# Nanobody design against an Amycolatopsis SAF domain-containing protein

Target, a SAF domain-containing protein from Amycolatopsis (possibly a single domain of it): MAEVSVFAVYESSTGNVVGAVKAIGTPVPAAEALVGAALPVRLSLKSGEVVTLSLAGRELAVHEADDQPAVFVEPLAYGVTRVPGQPAKPALAKLAKLPAPKFDGAGLLVTVPDKTSEPLAVFALVSEGGDTLPLSGTIKEGNDSVSLPVTVSAGAHAVLTLVAGRAGRLDEVGK

Starting nanobody, numbered sequentially rather than by an antibody scheme: QVQLQESGGGLVQPGGSLRLSCAASGTSDPLVSMGWYRQAPGKERELVASIRYGYFEEYAESVEGRFTISRDNVKNTLYLQMNSLKPEDTAMYYCRDLLTGSWGQGTQVTVSS

The two are predicted to dock like this:
């Protein structure tokens, strides 16, 4: 008898959910088998252009999500993270939002609301023409931001921003 | 760009212990998302242990209870403590920075009488 299970697909370095899938059968397949080689993320710009960002090359993982149907509607709002007051066991949770990123003189500025007490992994994808530019960095302990070095043309860009412990976001960002 | 160098492999008898180290250079950033992988001859590379976001540890079922991943962000070094080693743990062991995608060169572990 076929069994249906729901999984959140998350980006391993940050724990941020980037998608959700239903799987039929047992045993449950690995994340690679569920999502294939890449997971496109799409954004419609104000111009009407649809931009696709590729997570190709990122390690993806899965987490059971049978009791979290909202993960299908707004996957970026979720992450696999530590549960406060419990042993270091991962759990799927809805996370607090980030401020929107912006380009500054050094690159893509990624900000969290408060100075962090521990280092936070940051991963971003930035569209540039038909290309996806992957960026990574760390918000260091005691800081509330990091600028990820990048040079892009003037105009609108699709930006996926993932920060460990915060909801991911997908934005149109002007340069 | 992060450069990773493993050490601490070697020949050990079944039931013995080894501690692997992975030194990171080429960055002043802390090691926030790291993993150990292994590849036995004729097999695919597999995840052995990971430490993500500083608090999130995961282990392959075959090593749980025997291996412990840890890190020292002052030294920018990742560790894998391997206890109660078995012949099936024989493999090349690699560290990986999950955030950047960088791999180390590997260190050989051989468990044999």

All structures and outcomes here come from computational prediction, not from measurement.

Round 1. Problem: The binder's Ser33, in CDR1, rests against target Ser13 and hydrogen-bonds to its backbone, while Tyr53, in CDR2, touches target Ala164. What does S33Y/Y53L do? Solution: It ranks far lower than the starting design, with no reliable binding pose. Tyrosine may be too bulky for the serine's place, though either substitution could be responsible.

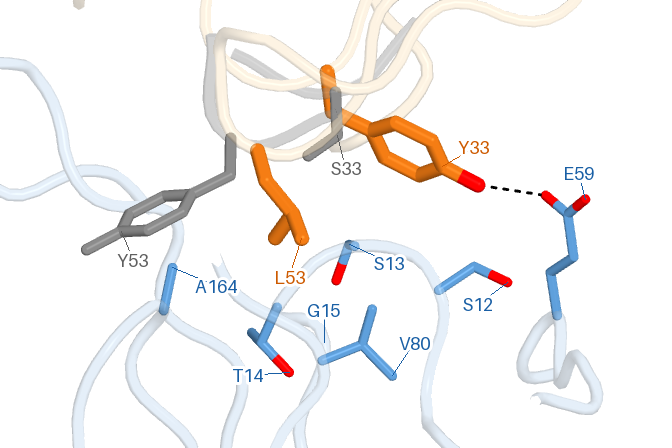
S33Y/Y53L near target Ser13 and Ala164, with old side chains in gray, new ones in orange and target residues in blue. Here and below, any dashes link polar atoms that lie close in one sampled model; the text follows the consensus of the predictions, so the two can differ.

Round 2. Problem: In the binder's CDR3, Arg96 forms a salt bridge with target Glu59. Its neighbor Leu98 touches target Ser13 and makes a backbone hydrogen bond to target Arg58. How does R96K/L98H fare? Solution: It is predicted to impair binding severely, and the complex becomes uncertain. Lysine keeps the charge, so arginine's reach or leucine's nonpolar shape may be what is missing.

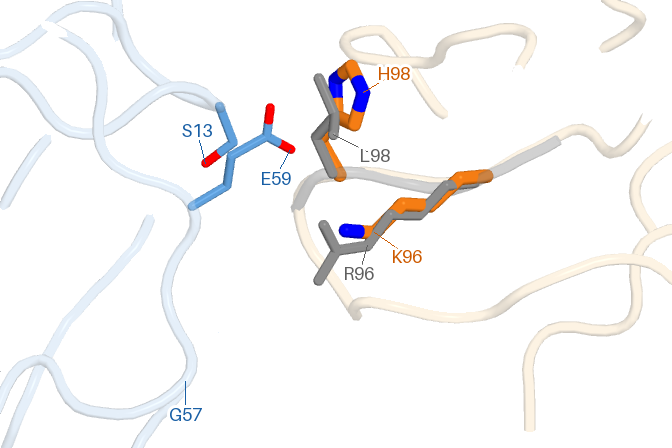
R96K/L98H with target Ser13, Gly57 and Glu59.

Round 3. Problem: S33T/Y55H changes the binder serine bonded to target Ser13 and the CDR2 tyrosine lying against target Arg82 and Glu118. Where does it rank? Solution: Lower, and without a dependable pose. Threonine retains a hydroxyl, but its extra methyl could crowd the site. Alternatively, the smaller histidine may cover the target less well.

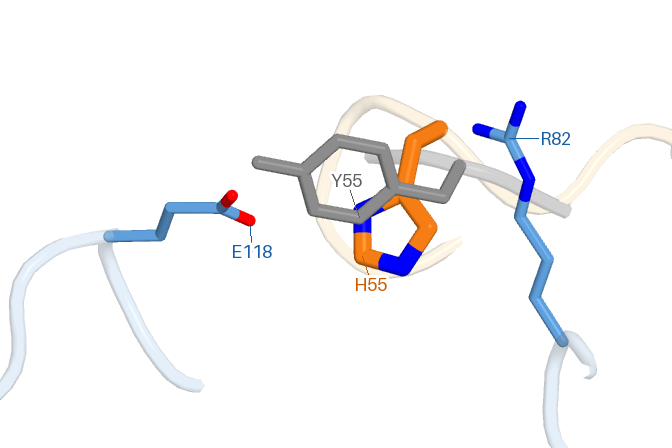
Y55H with target Arg82 and Glu118.

Round 4. Problem: The binder's Leu99, in CDR3, contacts target Ser13, Ala121 and Ser136 and makes a backbone hydrogen bond to target Arg58. Binder Ser33 also engages that Ser13. What follows from S33V/L99I? Solution: The variant ranks far lower and cannot be placed confidently. Valine lacks serine's hydroxyl, and both new side chains branch near the backbone, which may fit poorly here.

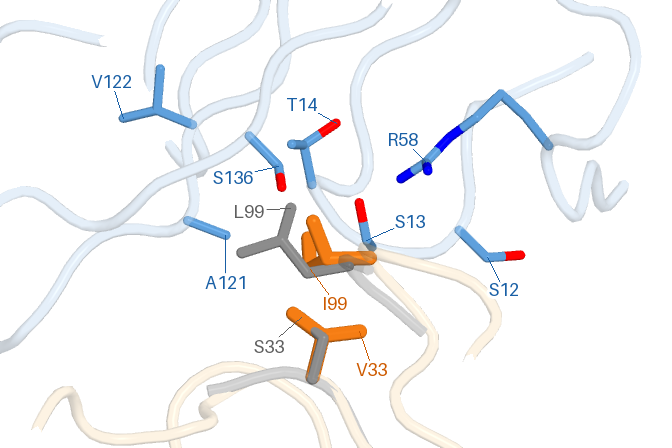
S33V/L99I laid onto the earlier pose, near target Ser13, Arg58, Ala121 and Ser136.

Round 5. Problem: The binder's Tyr55 touches target Arg82 and Glu118, whereas Gly101, in CDR3, has no consistent partner. What is the effect of Y55W/G101E? Solution: It is predicted to improve binding and becomes the working design. Trp55 lies against target Thr81, Arg82 and Pro90, and Glu101 forms a salt bridge with target Arg58. Elsewhere, binder Ser28, Arg52 and Tyr53 gain polar contacts, while binder Tyr37 and Leu98 lose hydrogen bonds. The new charge pair plausibly helps, but its effect cannot be separated from tryptophan's.

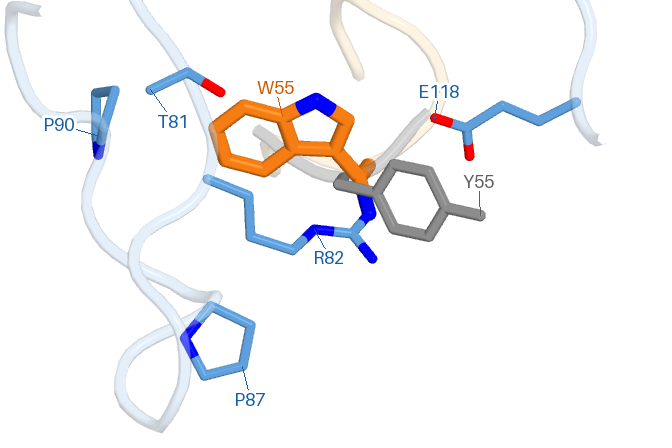
Y55W with target Thr81, Arg82, Pro90 and Glu118.

Round 6. Problem: In the working design, Arg96 only grazes target Glu59. What does R96P do? Solution: It ranks far lower, leaving no trustworthy pose. So faint a contact hardly explains the drop. Proline may distort the base of CDR3, or arginine may contribute more than this pose suggests.

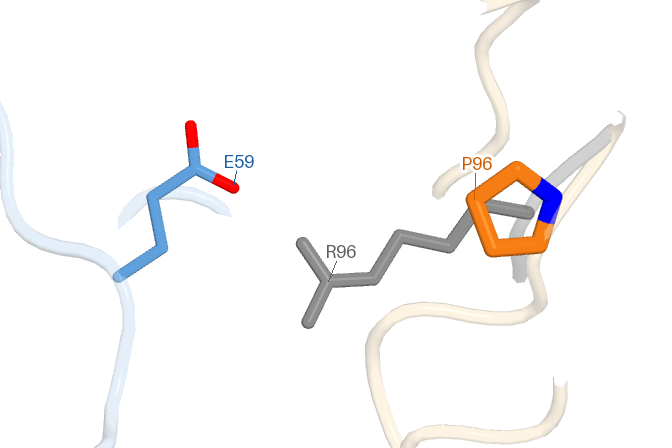
R96P laid onto the earlier pose, beside target Glu59.

Round 7. Problem: The binder's Asp29, in CDR1, rests on target Thr138, and its Arg96 remains at the edge of target Glu59. How does D29E/R96E compare? Solution: It is predicted to impair binding greatly, and no clear pose emerges. Glu96 may repel target Glu59, consistent with a preference for arginine here, although the longer side chain at position 29 could also matter.

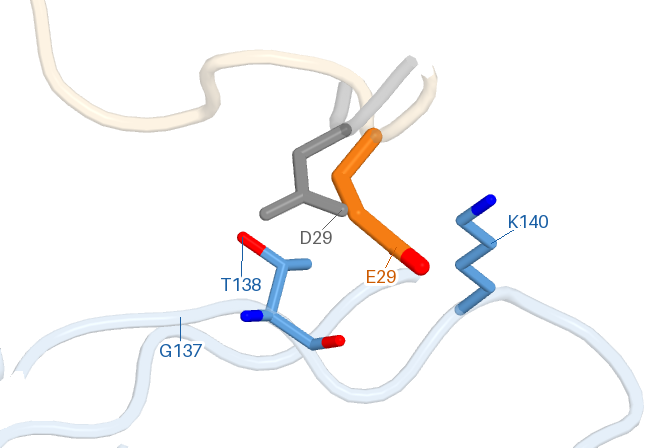
D29E laid onto the earlier pose, near target Gly137, Thr138 and Lys140.

Round 8. Problem: Binder Ser28, in CDR1, hydrogen-bonds to target Lys140, and Phe56, in CDR2, touches target Pro90. Where does S28D/F56L rank? Solution: About level with the working design, which is retained. Asp28 makes no steady contact despite a charge opposite to lysine's. Leu56 still meets target Pro90, suggesting that this contact needs no aromatic ring.

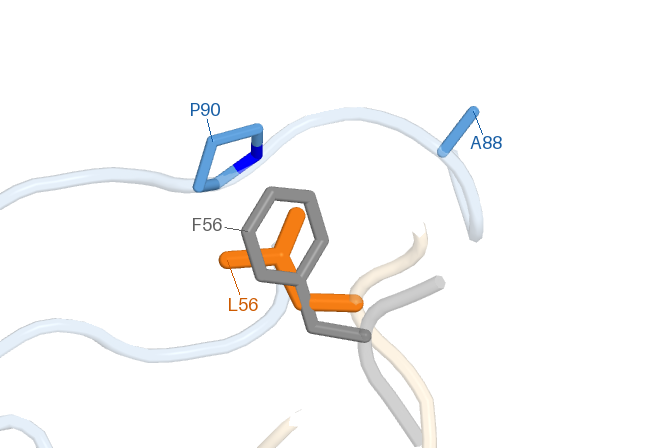
F56L with target Ala88 and Pro90.

Round 9. Problem: Binder Ser33 bonds to the backbone of target Ser13, while binder Leu99 nestles among target Ser13, Ala121, Ser136 and Gly137. What happens with S33A/L99D? Solution: The design ranks far lower, and its placement is uncertain. Alanine cannot make a side-chain hydrogen bond, and aspartate puts a charge where leucine offered nonpolar packing. Either could be costly.

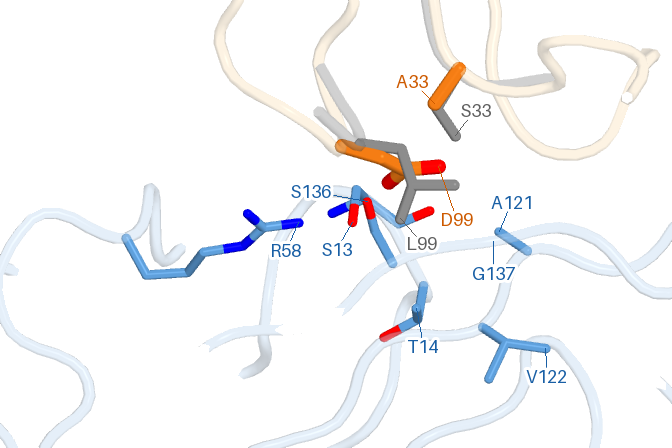
S33A/L99D laid onto the earlier pose, near target Ser13, Ala121, Ser136 and Gly137.

Round 10. Problem: The binder's Val32, in CDR1, sits against target Pro119 and Ala121, sharing the latter with binder Leu99. How does V32Y/L99I fare? Solution: It is predicted to impair binding sharply, with no reliable pose. Tyrosine may overfill valine's space. L99I also featured in round 4, which casts suspicion on isoleucine's shape without isolating it.

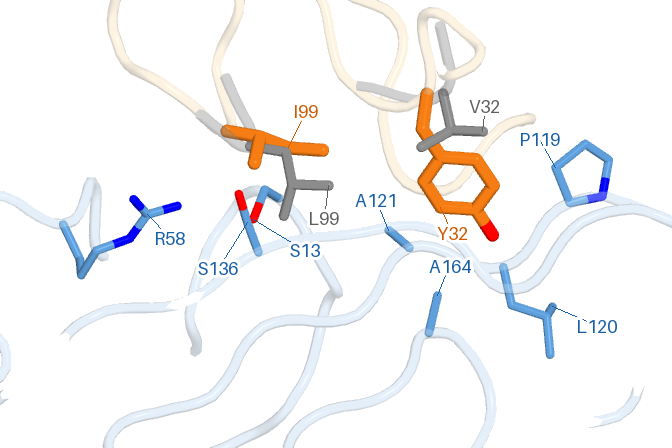
V32Y/L99I with target Ser13, Pro119, Ala121 and Ser136.

Round 11. Problem: Binder Tyr53 now hydrogen-bonds to the backbone of target Ser12 and contacts the target's Ser12 to Gly15 loop and Val80. Binder Phe56 touches target Pro90. What does Y53F/F56L do? Solution: It ranks higher, and both substitutions are carried forward. Phe53 loses the hydrogen bond but reaches target Tyr10, and Leu56 stays on target Pro90. Binder Tyr37 and Leu98 regain their hydrogen bonds to target Glu59 and Arg58, respectively. The level result with F56L in round 8 hints that removing the hydroxyl lets the ring settle better, but neither substitution is tested alone.

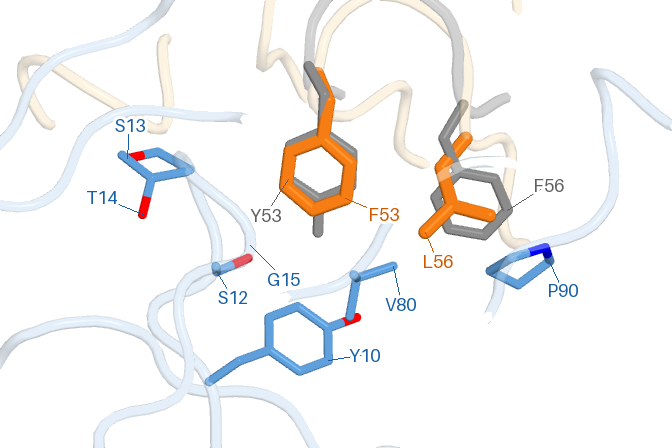
Y53F/F56L with target Tyr10, Ser12 to Gly15, Val80 and Pro90.

Round 12. Problem: The binder's Trp55 spreads over target Val80, Thr81, Arg82 and Pro90. What is the effect of W55D? Solution: This substitution is predicted to improve binding and joins the working design. Asp55 has no steady target contact, but its neighbors rearrange. Binder Arg52 trades a hydrogen bond to target Ser12 for one to the backbone of target Val80, and binder Phe53 moves from target Ser13 and Thr14 to Glu118 and Leu120. The benefit seems indirect, perhaps because a small, solvent-friendly side chain lets CDR2 reseat.

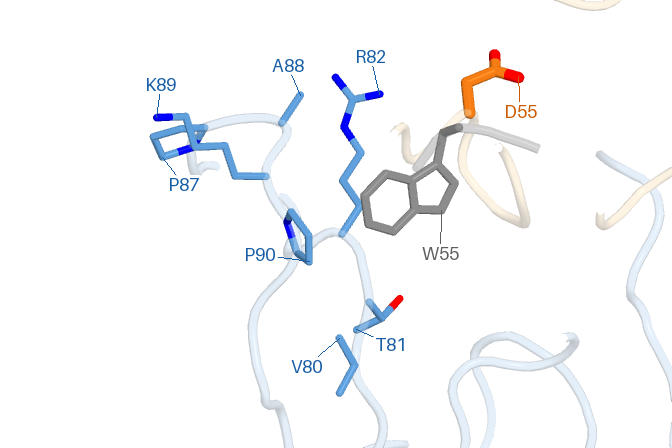
W55D with target Val80, Thr81, Arg82 and Pro90.

Round 13. Problem: In the binder's CDR1, Ser28 now just brushes target Lys140, and Pro30 lies on target Pro119 and Thr138. How does S28D/P30V compare? Solution: The ranking is essentially unchanged, so neither substitution is kept. Asp28 remains marginal, and Val30 holds target Pro119 but loses Thr138. This edge of the interface appears tolerant.

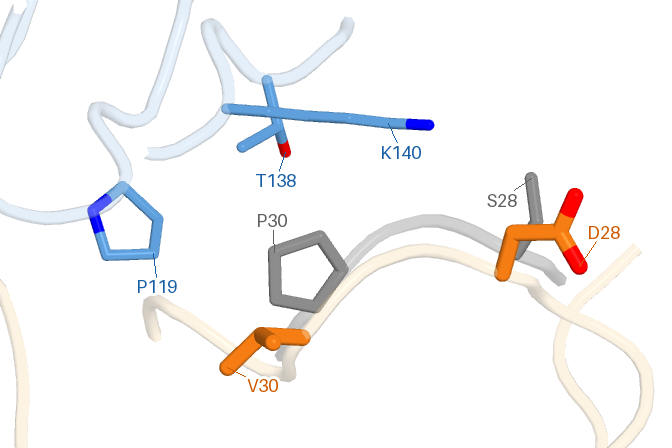
S28D/P30V with target Pro119, Thr138 and Lys140.

Round 14. Problem: Binder Leu56 now fits against target Thr81, Arg82, Lys89 and Pro90. Where does L56W rank? Solution: Lower than the working design. Trp56 keeps target Arg82 and Pro90 but loses Thr81 and Lys89, and binder Arg52 switches from target Val80 back to Ser12. The large ring may disturb the seating of CDR2.

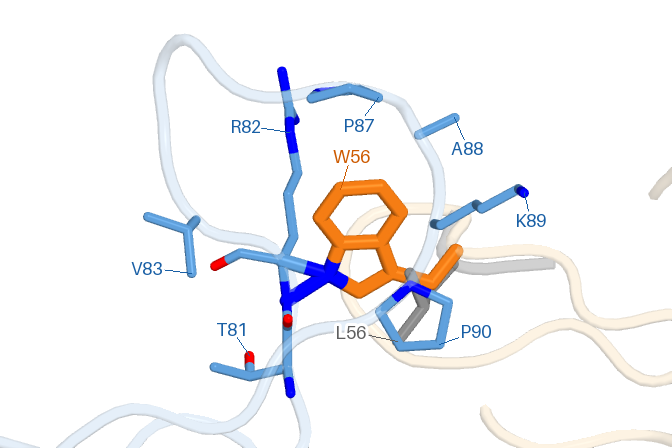
L56W with target Thr81, Arg82, Lys89 and Pro90.

Round 15. Problem: L56F restores the starting residue where the binder's leucine meets target Thr81, Arg82, Lys89 and Pro90. What results? Solution: The reversal is predicted to impair binding, so leucine stays. Phe56 touches target Val80, Thr81 and Pro90 but misses Arg82 and Lys89, and binder Arg52 again leaves target Val80 for Ser12. Both aromatic replacements bring this shift, suggesting that leucine better suits the present loop arrangement.

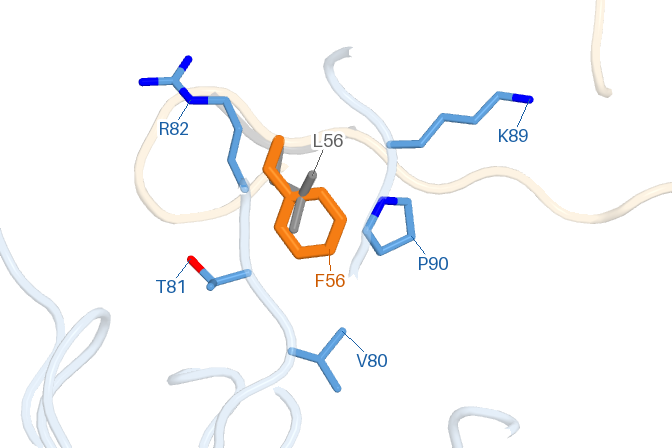
L56F with target Val80, Thr81, Arg82, Lys89 and Pro90.

The best design overall comes from round 12. It carries Y53F/Y55D/F56L/G101E, ranks far higher than the start and has a confidently predicted interface.

Final sequence: QVQLQESGGGLVQPGGSLRLSCAASGTSDPLVSMGWYRQAPGKERELVASIRFGDLEEYAESVEGRFTISRDNVKNTLYLQMNSLKPEDTAMYYCRDLLTESWGQGTQVTVSS

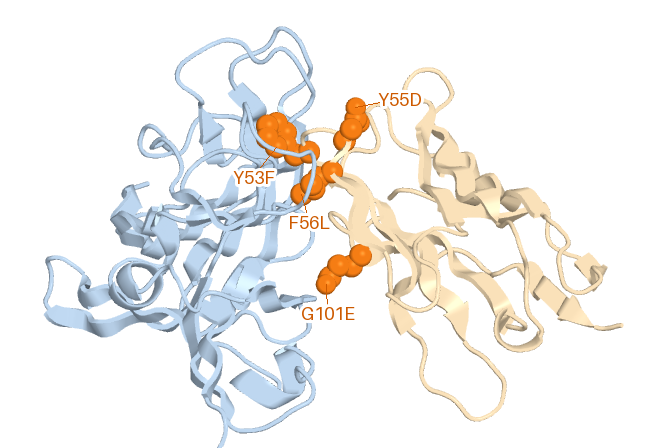
The final complex, with the target in pale blue, the binder in pale orange and side chains that differ from the start as orange spheres.

Against this target, the predictions favor keeping the binder's small, hydrogen-bonding Ser33 at target Ser13, with nonpolar Val32, Leu98 and Leu99 covering the target surface around Ser13, Pro119 and Ala121. Support for these positions comes from paired substitutions. Complementary charges are also favored in CDR3, with Arg96 facing target Glu59 and Glu101 facing target Arg58.

In CDR2, the preferred combination is aromatic Phe53 against target Glu118, Leu120, Ala164 and Gly165, a small polar Asp55, and aliphatic Leu56 against target Thr81, Arg82, Lys89 and Pro90. Binder positions 28 and 30 appear more forgiving. The predictions argue against replacing the binder's Ser33, Arg96 or Leu99 and, in this final arrangement, against tryptophan at position 55 or a large aromatic ring at position 56.